# Side-chain substitutions in a minibinder against clostridial Veg

Target, the Veg protein from Clostridia: MKRNIGELNLVKEKISSLKGETVEMSINRGRKKIDNVSATVKDVYPSVFTVRIESARQPLQTFSYFDILCGNVKIQ

Starting binder, 71 residues: SELFRLYIRWAISALRNLLAQGLAEKVKAEAEALVRAMLSPSRARRVIRKMRSEGMSAEEMIREIERVFLQ

A model of the two together, with the target as the first chain:
């Protein structure tokens, strides 16, 4: 577990480098549903980030770096 | 859920660092964003409504996150 802090920092750095870019995301919605969407990385905060999903008319969606680390959200 | 608790403690540390820099309004915004990221929509709304209706300070919001996620 002590090495997982390093992984969180690396995930944050990766997401930060994608700010303003459109990426392909795989989102595990649960109940065996996985959404594959194009999303633009908007805000990058210390513990979370926001994206705009191109196919949705919804407001910005917020994800955690935990979502990336545990595999619930995958980029590329 | 050891990884989940590690993440929450890591996130809280980031919020406390911002607070130590005097960035209380940024801490409040980030605390609400964290709640939205980690809870279902209905639970997140309930927690955020409590924070706002009680007029919680940035420090109080951090403690509320600890209570919600680590207790």
């Amino acid at each position: 577990m002590k090495r997982n802090i390093g992984e969180l920092n690396l995930v944050k750095e990766k997401i930060s480098s994608l700010k303003g870019e459109t990426v392909e995301m795989s989102i595990n919605r649960g109940r065996k549903k996985i959404d594959n969407v194009s999303a633009t990385v908007k805000d990058v905060y210390p513990s979370v980030f926001t994206v705009r999903i191109e196919s949705a008319r919804q407001p910005l969606q917020t994800f955690s770096y935990f979502d990336i680390l545990c595999g619930n959200v995958k980029i590329q | 859920s050891e990884l989940f608790r590690l993440y929450i403690r890591w996130a809280i540390s980031a919020l406390r660092n911002l607070l130590a820099q005097g960035l209380a309004e940024k801490v409040k915004a980030e605390a609400e964003a964290l709640v939205r990221a980690m809870l279902s929509p209905s639970r997140a709304r309930r927690v955020i409504r409590k924070m706002r209706s009680e007029g919680m300070s940035a420090e109080e919001m951090i403690r509320e996150i600890e209570r919600v996620f680590l207790q």

The site comprised helical patches around target Ile5, Leu8, Tyr65 and Phe66, strand residues Val48 and Thr62 to Ser64, and the Tyr45–Pro46–Ser47 loop. The binder faced it with its first two helices. All complexes here were modelled, so the binding outcomes are predictions, not measurements. Each variant was built on and compared with the parent, the best design up to that point.

## 1. A11L

A11L ranked far worse. Binder Ala11, in helix 1, had only grazed target Ser47, and the leucine variant could not be placed reliably. There was probably too little room beside the loop for a branched side chain.

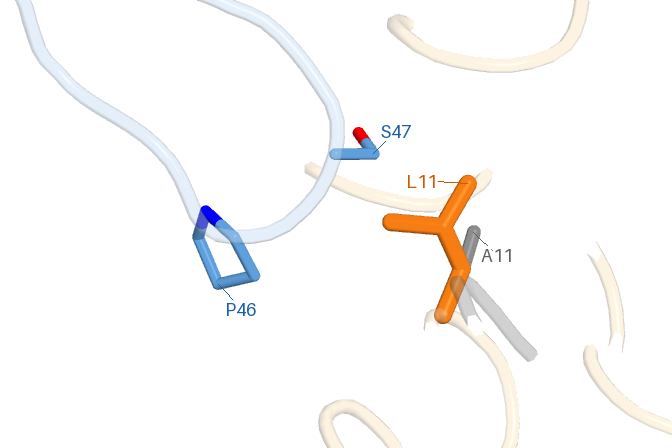
A11L near target Pro46 and Ser47, with the old side chain gray, the new one orange and target residues blue. These views use one predicted model apiece and draw its polar contacts as dashes; the description keeps to bonds found in a majority of the models.

## 2. A29P and S42R

This pair ranked better and became the parent. Neither position, 29 in helix 2 or 42 in helix 3, touched the target consistently before or after, but binder Leu34 gained contact with target Val48. The benefit may have come indirectly from how helix 2 sat, and neither substitution can be credited alone.

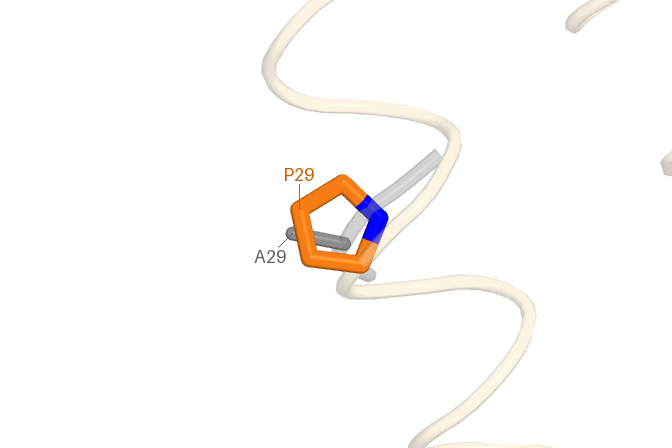
A29P, with no target residue close enough to be drawn.

## 3. E30W

Predicted affinity decreased sharply with E30W. In the parent, helix 2's Glu30 lay against target Tyr45 and Pro46 and hydrogen-bonded to Ser47, including its backbone. Tryptophan kept the ring contacts but lost those bonds, and binder Leu34 left target Val48. The bulky indole may have pushed the helix out of position.

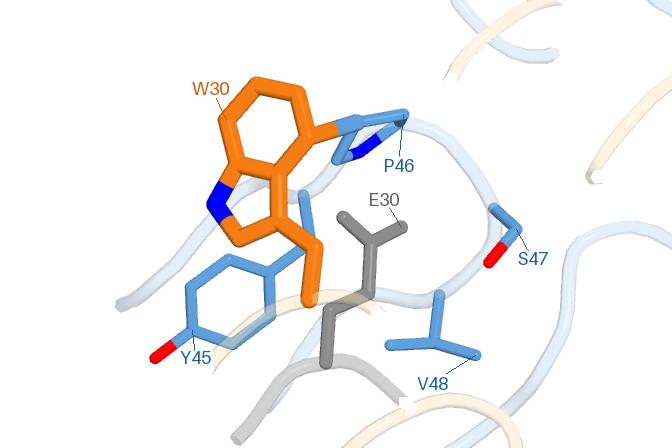
E30W beside target Tyr45, Pro46, Ser47 and Val48.

## 4. L3E and W10R

Together, these helix 1 substitutions ranked far worse, leaving no trustworthy binding arrangement. Leu3 had touched target Arg3, Phe66 and Leu69, while Trp10 had covered target Ile5, Leu8, Lys12 and Tyr65 and hydrogen-bonded to Asn9. Both put charge against largely nonpolar surface, so either could have been responsible.

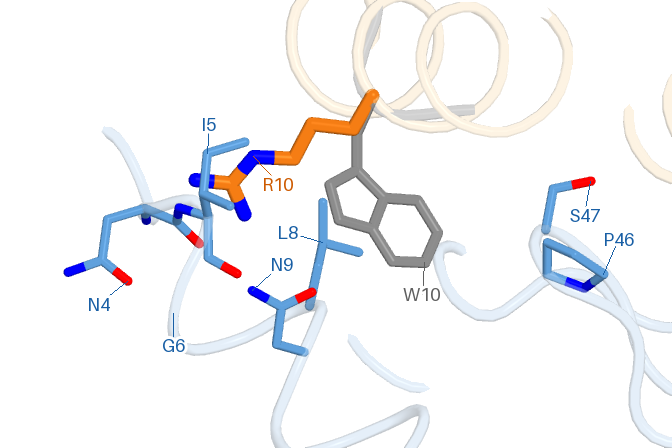
W10R laid onto the parent's pose, near target Ile5, Leu8, Asn9 and Ser47.

## 5. W10L

W10L was predicted to diminish binding severely, and no convincing complex emerged. Leucine is hydrophobic, but it lacks the indole's broad face and hydrogen-bond donor. Spanning target Ile5, Leu8 and Tyr65 apparently took more than nonpolar character.

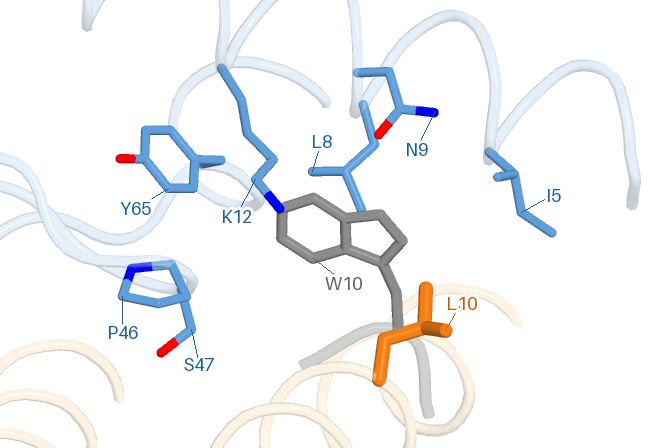
W10L among target Ile5, Leu8, Asn9, Lys12 and Tyr65.

## 6. E2W and A37K

This variant ranked far below the parent and had no dependable docking position. Glu2, in helix 1, had made no lasting target contact, whereas Ala37, in helix 2, had rested on target Ser64. A long, charged lysine in that close approach was the likelier problem, though it was not tested alone.

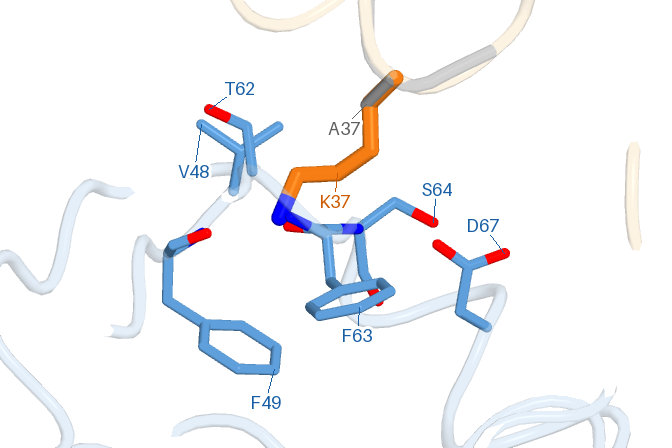
A37K laid onto the parent's pose, near target Val48, Thr62, Phe63 and Ser64.

## 7. F4P

F4P was predicted to destabilize the complex greatly. Helix 1's Phe4 had leaned on target Phe66. Proline did not, and binder Met38 lost its contact with that ring too. Besides uncovering a hydrophobic patch, proline may have distorted the first helical turn.

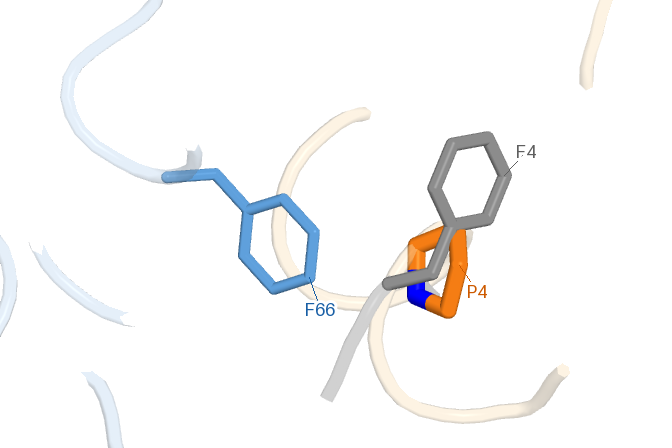
F4P next to target Phe66.

## 8. L6E

L6E ranked about level with the parent and was not kept. Leu6, in helix 1, had touched target Asn4, Ile5 and Leu8, while glutamate reached only Ile5. Binder Trp10 also lost its hydrogen bond to target Asn9 and its contact with Lys12. Those interactions seemed dispensable, and position 6 was perhaps exposed enough to accept a charge.

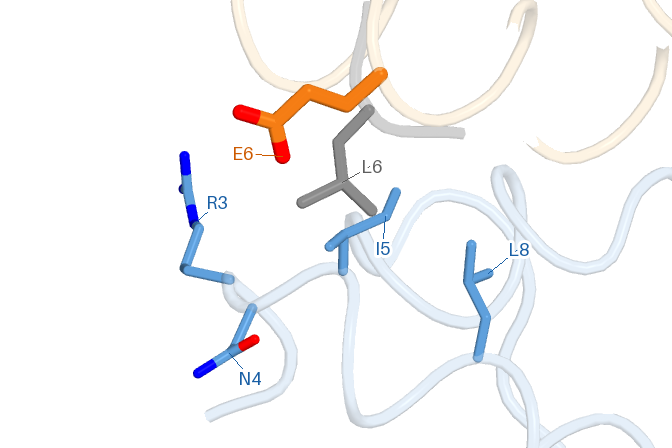
L6E beside target Arg3, Asn4, Ile5 and Leu8.

## 9. E2M and E30K

Predicted affinity fell steeply for this pair, whose placement became uncertain. Binder Glu2 had been outside the interface, which pointed toward E30K without proving it. Lysine is longer than glutamate, oppositely charged and unable to accept hydrogen bonds, so it may have fitted poorly at target Ser47.

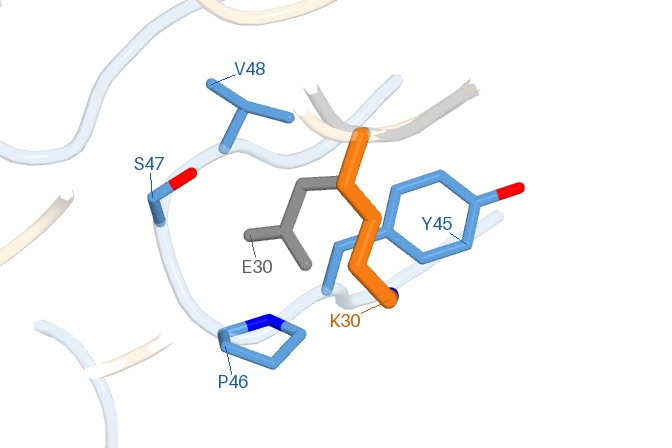
E30K laid onto the parent's pose, by target Tyr45, Pro46, Ser47 and Val48.

## 10. A33V and A37P

These helix 2 substitutions ranked worse. Ala33 had skimmed target Val48 and Thr62, and valine made firmer contact with Tyr45 and Val48. However, Pro37 gave up alanine's contact with target Ser64 and only brushed Val48. Binder Glu30 lost its bonds to target Ser47, and binder Leu34 lost Val48. A proline kink or the added bulk could have shifted the helix.

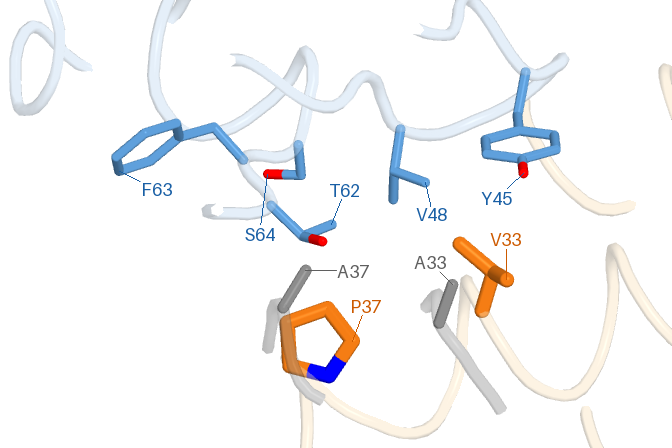
A33V and A37P facing target Tyr45, Val48, Thr62, Phe63 and Ser64.

## 11. L34F

L34F was predicted to boost binding and was carried forward. Like leucine, phenylalanine met target Val48 from helix 2. Binder Ala33 gained contact with target Tyr45 and binder Ala37 with Thr62, although binder Met38 left target Phe66. The larger ring plausibly seated the helix better along the strands.

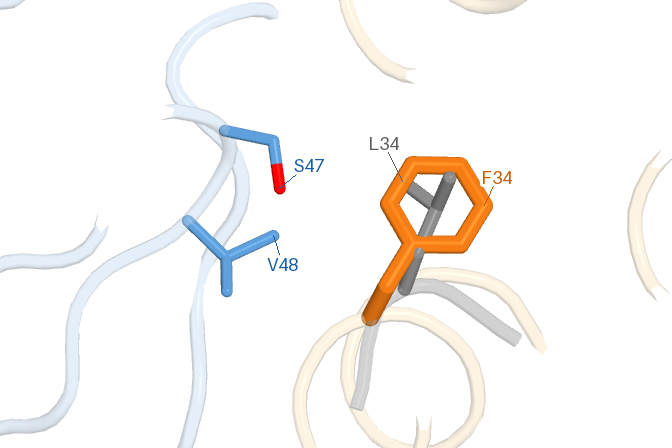
L34F beside target Ser47 and Val48.

## 12. W10M and A11V

This combination ranked far worse, with no credible bound model. Flexible methionine replaced the indole that had covered target Ile5, Leu8 and Tyr65, and valine added bulk near target Ser47. Both positions had already responded badly to single substitutions, so both may have contributed.

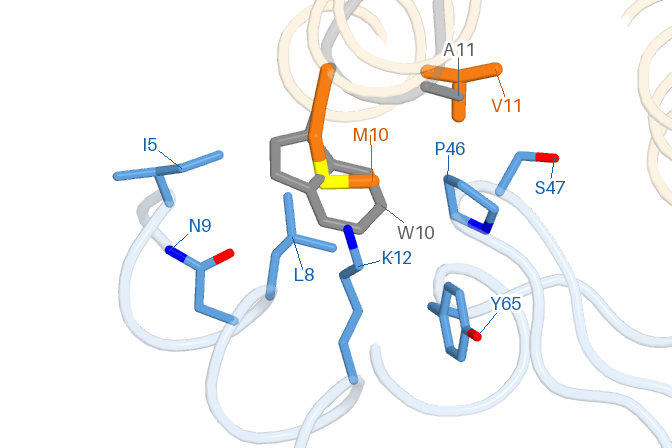
W10M and A11V near target Ile5, Leu8, Ser47 and Tyr65.

## 13. P29E and E30A

Predicted affinity was essentially unchanged, and the parent stayed. Glu29 engaged target Tyr45 more fully than proline had. Ala30 still touched target Tyr45 and Pro46 but could not hydrogen-bond to Ser47, which binder Tyr7 and Trp10 now pressed against. Binder Ala37 traded target Ser64 for Val48. The hydrogen bonds were apparently not essential, at least with these compensating contacts.

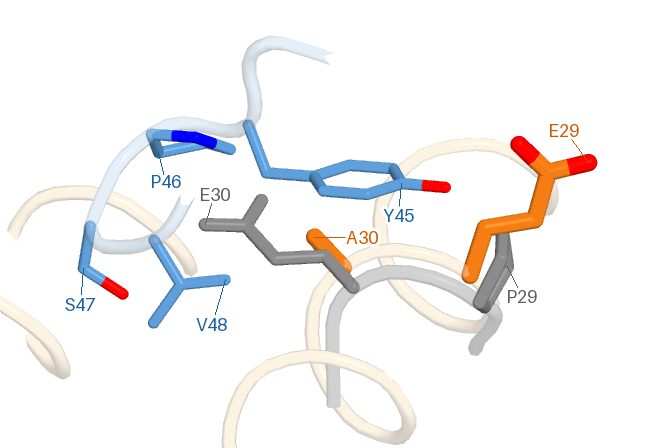
P29E and E30A along target Tyr45, Pro46, Ser47 and Val48.

## 14. R36Y

R36Y left the ranking about the same and was not adopted. Arginine and tyrosine alike made only glancing contact with target Thr62, suggesting that this helix 2 position lay too far toward the rim to matter much.

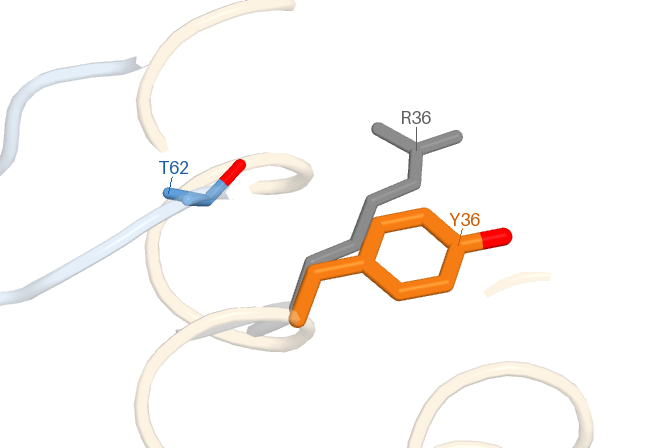
R36Y near target Thr62.

## 15. W10R

On its own, W10R was predicted to destabilize the complex severely, and the binder found no settled position. Arginine can donate hydrogen bonds, but its charged tip was probably a poor replacement for an indole against target Ile5, Leu8 and Tyr65. This substitution could therefore have accounted for variant 4 without L3E.

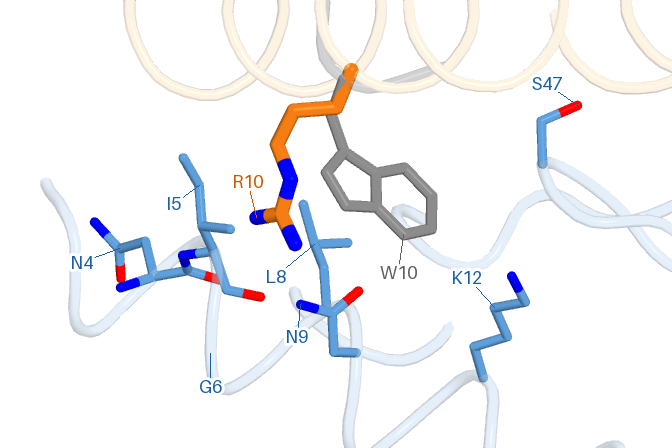
W10R laid onto the parent's pose, near target Ile5, Leu8, Asn9 and Lys12.

## 16. F4M

Predicted affinity increased with F4M, which joined the parent. Methionine kept phenylalanine's contact with target Phe66, so the contacts alone did not explain the gain. A flexible, helix-friendly side chain may simply have fitted that ring better.

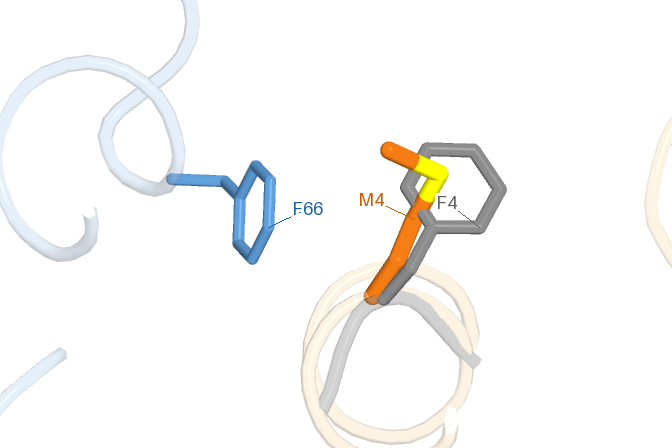
F4M against target Phe66.

## 17. L18F and P29K

This pair ranked far worse. In helix 1, Phe18 turned leucine's faint contact with target Pro46 into a full one, while Lys29, like proline, hardly reached target Tyr45. Binder Tyr7 and Trp10 gained target Ser47, and binder Ala14 gained Pro46, but binder Leu6 lost target Asn4 and Trp10 lost Lys12. These shifts did not clearly explain so large a drop.

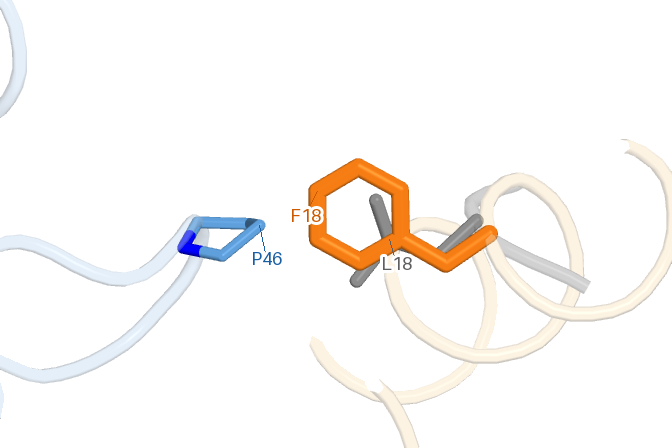
L18F beside target Pro46.

## 18. L3M and A14N

These helix 1 substitutions were predicted to stabilize the complex, and both were kept. Met3 retained leucine's contacts with target Asn4, Phe66 and Leu69 and added Arg3 and Leu8. Asn14 settled against target Pro46, which alanine had only skirted. Binder Trp10 exchanged target Lys12 for Ser47, and binder Pro29 closed on target Tyr45. Longer reach at either position could have helped.

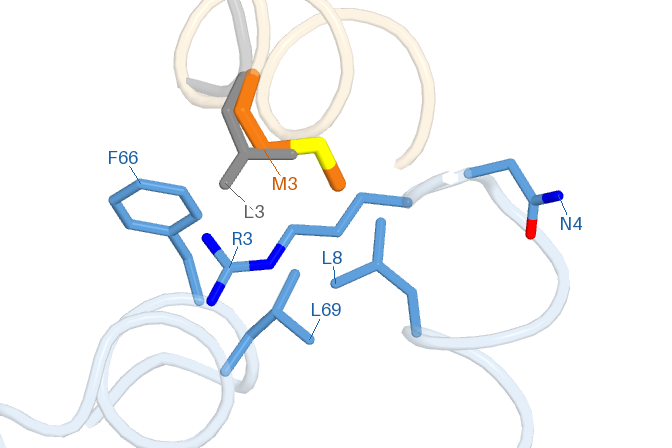
L3M among target Arg3, Asn4, Leu8, Phe66 and Leu69.

## 19. E30Y

E30Y ranked roughly equal to the parent and was not retained. Tyrosine preserved glutamate's contacts with target Tyr45 and Pro46 and its hydrogen bonds to Ser47, while lying against Ser47 and Val48 as well. An aromatic ring could evidently fit here, perhaps helped by its hydroxyl, but the extra contact brought no predicted gain.

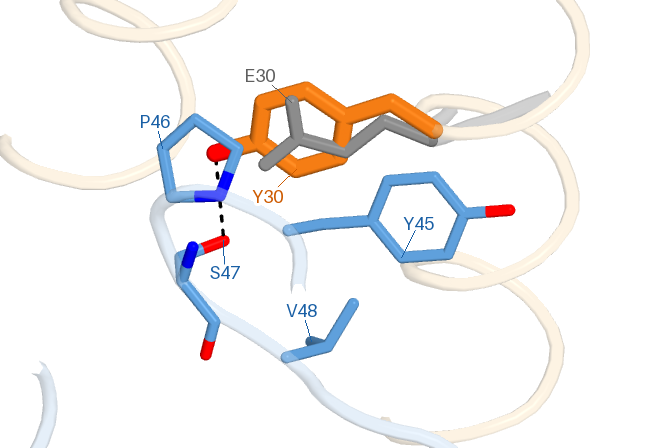
E30Y against target Tyr45, Pro46, Ser47 and Val48.

## What the target favors

The best design was variant 18: SEMMRLYIRWAISNLRNLLAQGLAEKVKPEAEAFVRAMLSPRRARRVIRKMRSEGMSAEEMIREIERVFLQ

It carried L3M, F4M, A14N, A29P, L34F and S42R, ranked far better than the starting binder, and had a confidently predicted interface.

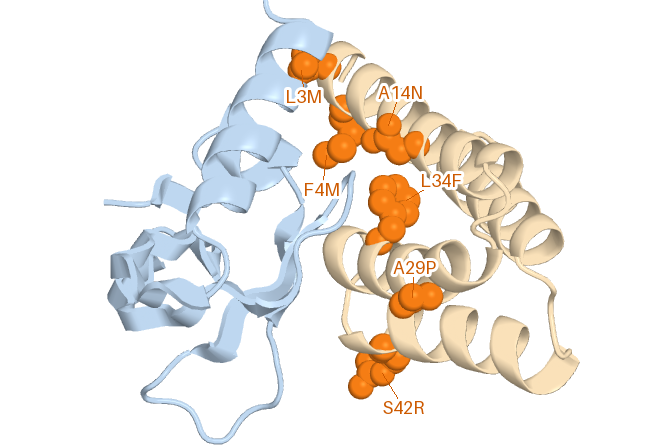
The final complex, with the target pale blue, the binder pale orange and side chains that differ from the start as orange spheres.

The predictions favored a helix 1 anchored by Trp10 across target Ile5, Leu8 and Tyr65, and every variant replacing that tryptophan ranked far worse. They also favored flexible hydrophobic side chains around target Phe66, with methionine at binder position 4 and, in combination with Asn14, at position 3. Binder Tyr7 touched target Leu8, Ser64 and Phe66 and hydrogen-bonded to the Ser47 backbone, but was never varied.

On helix 2, the models preferred phenylalanine at 34 against target Val48, and the best design kept small alanines at 33 and 37. Position 30 accepted glutamate, tyrosine or, alongside Glu29, alanine, but fared badly with tryptophan and in the pair containing lysine. Binder positions 6 and 36 each tolerated a very different side chain.

The predictions argued against added bulk at binder position 11, proline at 4 and, less certainly, proline or lysine at 37. Extra contacts alone were no guarantee of a better ranking.